Editing a nanobody against an anti-sigma factor antagonist

A methionine sits beside a valine at the end of a helix in the target, an anti-sigma factor antagonist from Eubacteriales, offering a greasy foothold on a largely helical site. The binder was a nanobody of 125 residues. Every structure and binding effect here was a computational estimate, not a measurement.

Target sequence: MPVETQLNVKTRDAGGKTLIFDLSGDLTRQGEEEMISSYTLASRRGTIKFIYNFARVGDINSTGIAILIGIISEARKSNNQKIIVCNLNPHYEKVFKMVGLPKYIEIVSEEKQALEDRV

Starting nanobody: QVQLVESGGGSVQAGGSLRLSCAASGNTSNIILMGWFRQGPGKEREGVASIFTDDSATYYTDSVKGRFTISQDNAKNTIYLQMNSLKPEDTAMYFCAGLVQLRRGGGFPGYRFYWGRGTQVTVSS

Residues are numbered sequentially along each chain, not by an antibody scheme. Each round edited the reference, meaning the best design up to that point, and was judged against it.

Round 1. With F52Q/F108W, the binder was predicted to bind better. In CDR2, Phe52 had rested against the target's Gly100 and Tyr104, whereas Gln52 hydrogen-bonded to its Lys103. In CDR3, Trp108 covered the same target residues as Phe108: Ile36, Tyr39, Gly70, Ile71 and Glu74. A polar partner may have suited the lysine, but neither edit could be credited alone. Both entered the reference.

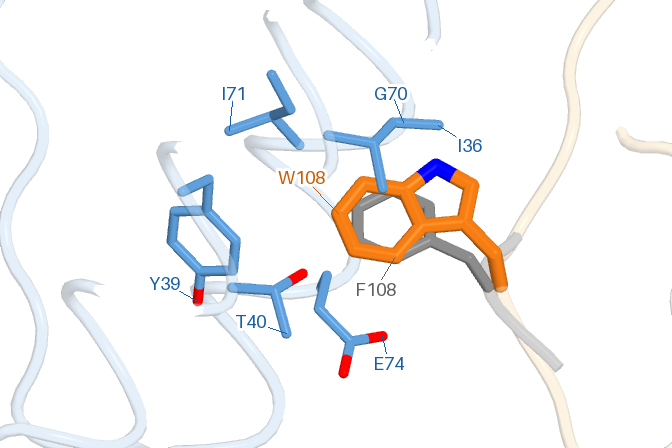
F108W beside the target's Ile36, Tyr39, Gly70, Ile71 and Glu74, with the old side chain gray, the new one orange and target residues blue. Only one of the repeated predictions is pictured each time, with dashes for its possible hydrogen bonds; only those that persist from model to model count as bonds in the text.

Round 2. Next came A57T/W108F, which also helped predicted binding. Position 57 in CDR2 had no stable target contact as alanine or threonine. The restored Phe108 kept the tryptophan's partners, while neighboring Pro109 lost touch with the target's Gly70. These contacts did not explain the gain, though the larger ring seemed unnecessary. The reference now carried F52Q/A57T.

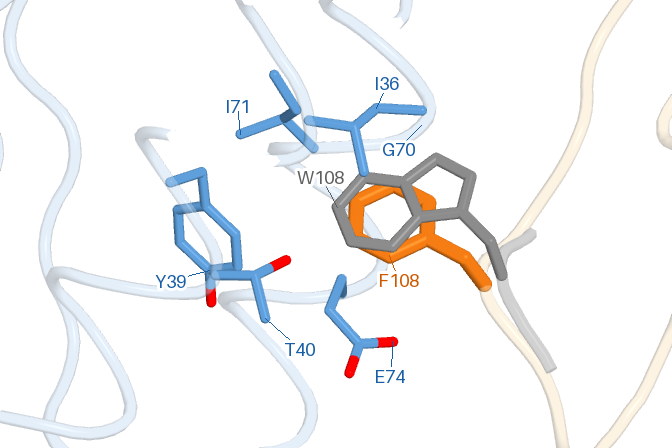
W108F among the target's Ile36, Tyr39, Gly70, Ile71 and Glu74.

Round 3. Under P109E/Y111P, modelled binding deteriorated sharply, and no reliable complex emerged. In CDR3, Pro109 had lain against the target's Ser73 and Glu74. Tyr111 had covered its Ala66, Ile69 and Gly70 and hydrogen-bonded to Ser73. Glutamate may have repelled Glu74, while proline removed a broad ring and could have bent the loop. The reference stayed.

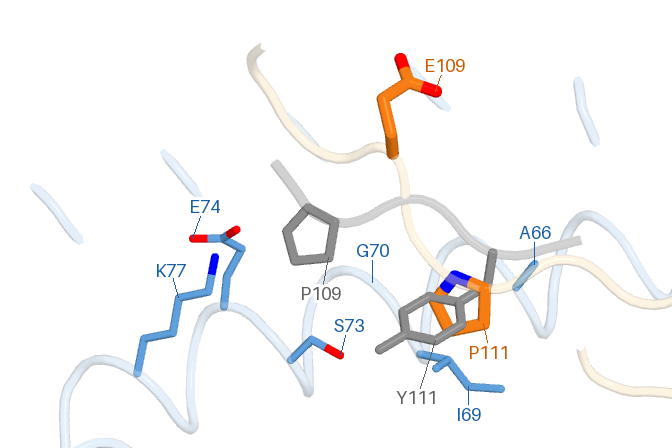
P109E/Y111P near the target's Ala66, Ile69, Gly70, Ser73, Glu74 and Lys77.

Round 4. D55Y/F113L was classed as strongly reducing predicted affinity, with no trustworthy pose. Asp55 in CDR2 had formed a salt bridge with the target's Lys103, which neutral tyrosine cannot replace. Phe113 in CDR3 had contacted the target's Ser62, Ile65 and Val99, a space leucine might fill less well. Either change could have been responsible, and both were discarded.

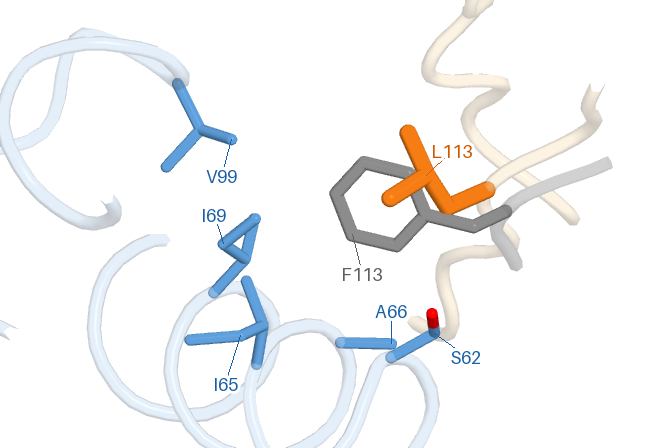
F113L beside the target's Ser62, Ile65, Ala66, Ile69 and Val99.

Round 5. The G35F/R112V variant was expected to be far less able to bind. Gly35 in CDR1 had only grazed the target's Met98, and Phe35 pressed against both Met98 and Val99. However, the binder's framework Phe37 lost Met98, and its Phe113 traded Val99 for Ala66. Position 112 in CDR3 brushed Ala66 before and after. The added ring may have crowded out existing contacts, and the pair was dropped.

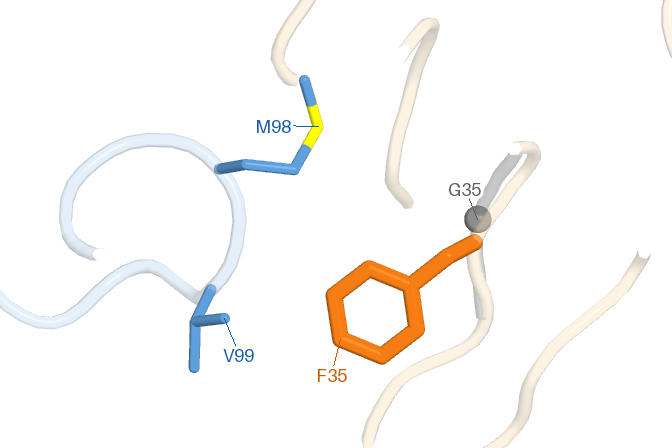
G35F next to the target's Met98 and Val99.

Round 6. With D55F/F108Y, the binder was predicted to bind much worse and could not be placed with confidence. Phe55 removed the charge that had paired with the target's Lys103. Tyr108 added a hydroxyl to a ring that had sat near the target's Ile36 and Ile71, where burying a polar group could be costly. The two effects could not be separated, and neither edit was kept.

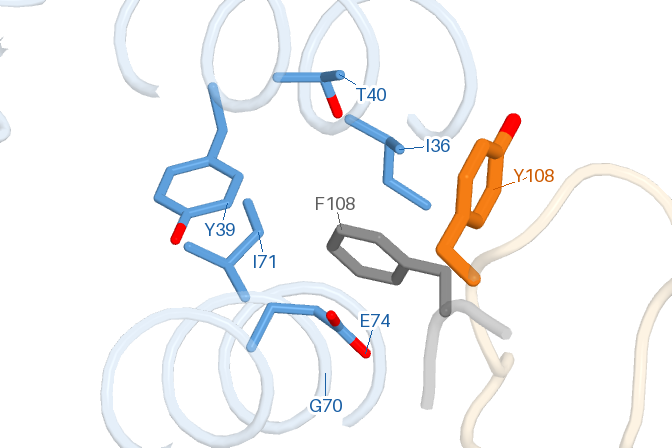
F108Y with the target's Ile36, Tyr39, Gly70, Ile71 and Glu74.

Round 7. Then came S50I/Y111P, which badly hurt computed binding and left the pose uncertain. Ser50 in CDR2 had touched the target's Met98 and hydrogen-bonded to its backbone, a bond that an isoleucine side chain cannot make. Proline again took the Tyr111 ring from the helix bearing Ile69 and Ser73. Both proline variants fared poorly, but each had a second edit. The reference was retained.

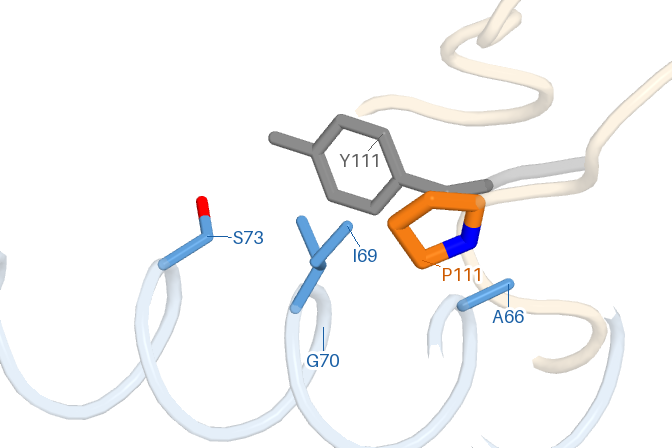
Y111P, with the variant laid onto the earlier design's pose, by the target's Ala66, Ile69, Gly70 and Ser73.

Round 8. Under F108G/F113W, predicted binding fell steeply. Gly108 kept none of the ring's stable contacts, and the binder's Pro109 also came away from the target's Ser73 and Glu74. Trp113 still reached the target's Ser62 and Val99, adding a hydrogen bond to the Ser62 backbone but losing Ile65. Removing Phe108 plausibly loosened this stretch of CDR3, although tryptophan may have contributed. Both edits were set aside.

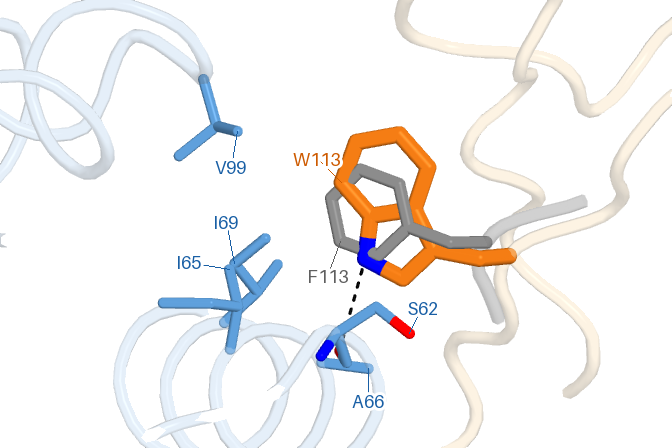
F113W near the target's Ser62, Ile65, Ala66, Ile69 and Val99.

Round 9. I32Y was classed as lowering predicted affinity. Neither side chain at this CDR1 position made lasting contact with the target, yet the binder's Pro109 lost its contact with the target's Ser73. The effect was presumably indirect, perhaps a shift in how the loops supported each other. Ile32 remained.

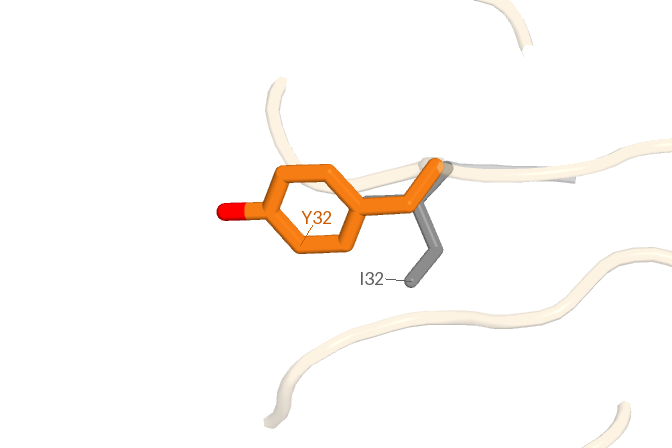
I32Y, with no target residue close enough to be drawn.

Round 10. The Y111F variant was expected to bind about as well as the reference. Phenylalanine kept the contacts with the target's Ala66, Ile69, Gly70 and Ser73, giving up only the hydrogen bond to Ser73. The ring therefore seemed to matter more than its hydroxyl, as fits a flat face lying over small alanine and glycine residues. With no gain, Tyr111 stayed.

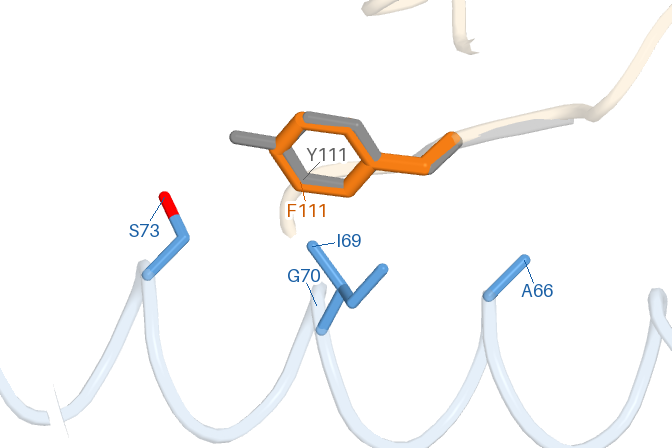
Y111F against the target's Ala66, Ile69, Gly70 and Ser73.

Round 11. With L99I/Y111F, the binder was predicted to bind worse. The binder's Leu99 in CDR3 had touched the target's Ile69, and isoleucine reached both Ile69 and the target's Val99. Phe111 again lacked the Ser73 hydrogen bond. The extra hydrophobic contact brought no advantage in this combination, which was not adopted.

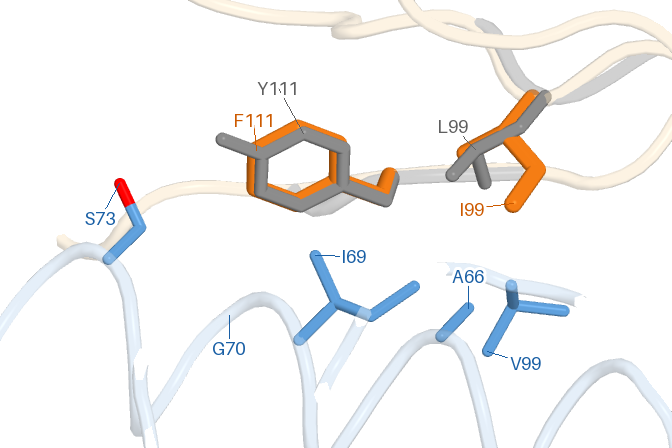
L99I/Y111F with the target's Ala66, Ile69, Gly70, Ser73 and Val99.

Round 12. L99I was then tried alone, and it left modelled binding essentially unchanged. Isoleucine again added the target's Val99 to the Ile69 contact. L99I and Y111F were thus each tolerated singly but unfavorable together. Both positions touched the target's Ile69, so small costs may have accumulated there. The binder kept Leu99.

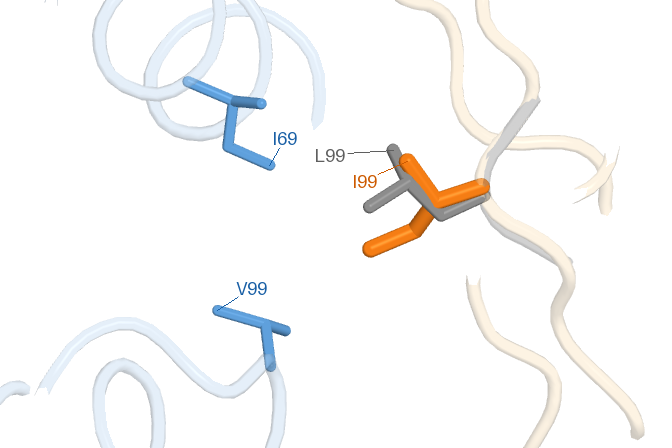
L99I by the target's Ile69 and Val99.

Round 13. Under Y59Q/F113N, computed binding dropped heavily, with no dependable pose. Tyr59 in CDR2 had leaned on the target's Lys97 and Met98, and Phe113 on its Ser62, Ile65 and Val99. Both rings became polar amides, and asparagine looked a particularly poor match for isoleucine and valine, though its effect was not isolated. The reference stood.

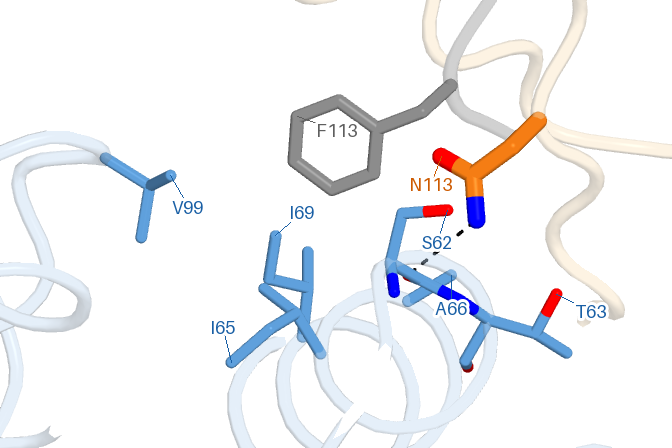
F113N near the target's Ser62, Ile65, Ala66, Ile69 and Val99.

Round 14. S50V/D55G was classed as greatly weakening predicted affinity. Val50 still touched the target's Met98 but lost the backbone hydrogen bond, and Gly55 lost the Lys103 salt bridge. The binder's Phe37 also left Met98. New hydrogen bonds, from the binder's Glu44 to the target's His91 and from its Thr57 to Lys103, apparently did not compensate. The pair was rejected.

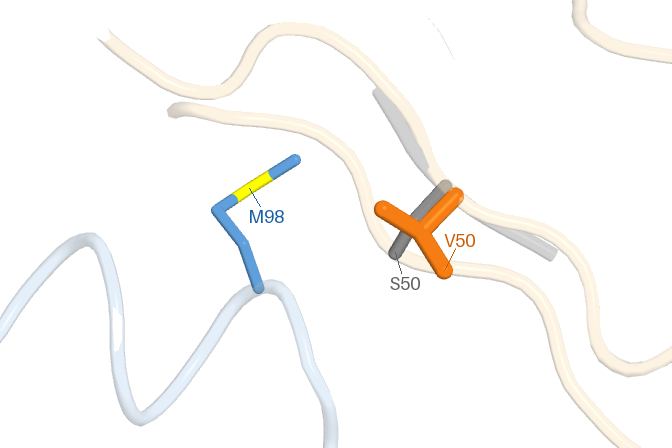
S50V beside the target's Met98.

Round 15. The Y59L variant was expected to be better able to bind. Where tyrosine had rested on the target's Lys97 and Met98, leucine only skimmed those residues and Gly100. Meanwhile, the binder's Phe113 gained a contact with the target's Ile69. The smaller side chain may have let the nanobody settle more favorably against the helices. Y59L joined the reference.

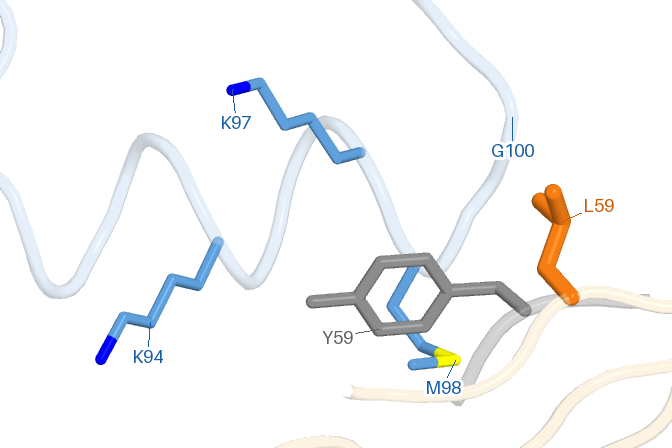
Y59L near the target's Lys94, Lys97, Met98 and Gly100.

The best design overall carried F52Q/A57T/Y59L, all in CDR2. It was predicted to bind far better than the starting nanobody, with a confidently modelled interface.

Final nanobody: QVQLVESGGGSVQAGGSLRLSCAASGNTSNIILMGWFRQGPGKEREGVASIQTDDSTTLYTDSVKGRFTISQDNAKNTIYLQMNSLKPEDTAMYFCAGLVQLRRGGGFPGYRFYWGRGTQVTVSS

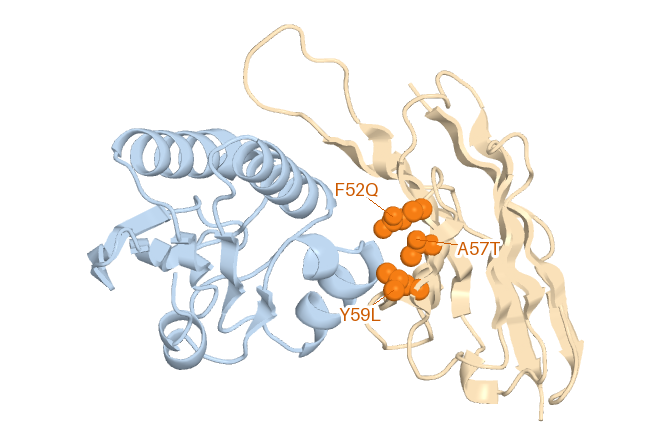
The whole final complex, with the target pale blue, the binder pale orange and side chains that differ from the start as orange spheres.

For this target, the predictions favored aromatic rings in CDR3 laid along the helix running from Ser62 to Glu74. The binder's Phe108, beside Pro109, covered the target's Gly70 region and reached its Ile36 and Tyr39. Tyrosine or phenylalanine served at binder position 111, and Phe113 spanned the target's Ser62, Ile65, Ile69 and Val99. Binder position 99 accepted leucine or isoleucine, but isoleucine was disfavored together with Phe111.

Around the target's Met98 and Val99, the favored design used hydrophobic Leu33 and Phe37, a small Ser50 bonded to the Met98 backbone, and leucine rather than tyrosine at 59. Framework Glu44 and Trp115 met the target's His91 and Ser62. Polar Gln52 and Asp55 appeared to suit the target's Lys103, although neither was among the final model's main contacts.

The predictions argued against tyrosine at binder position 32. Less certainly, because these edits came in pairs, they also disfavored bulk at 35, branched hydrophobic side chains at 50, losing the charge at 55, glycine or tyrosine at 108, glutamate at 109, proline at 111 and replacing Phe113.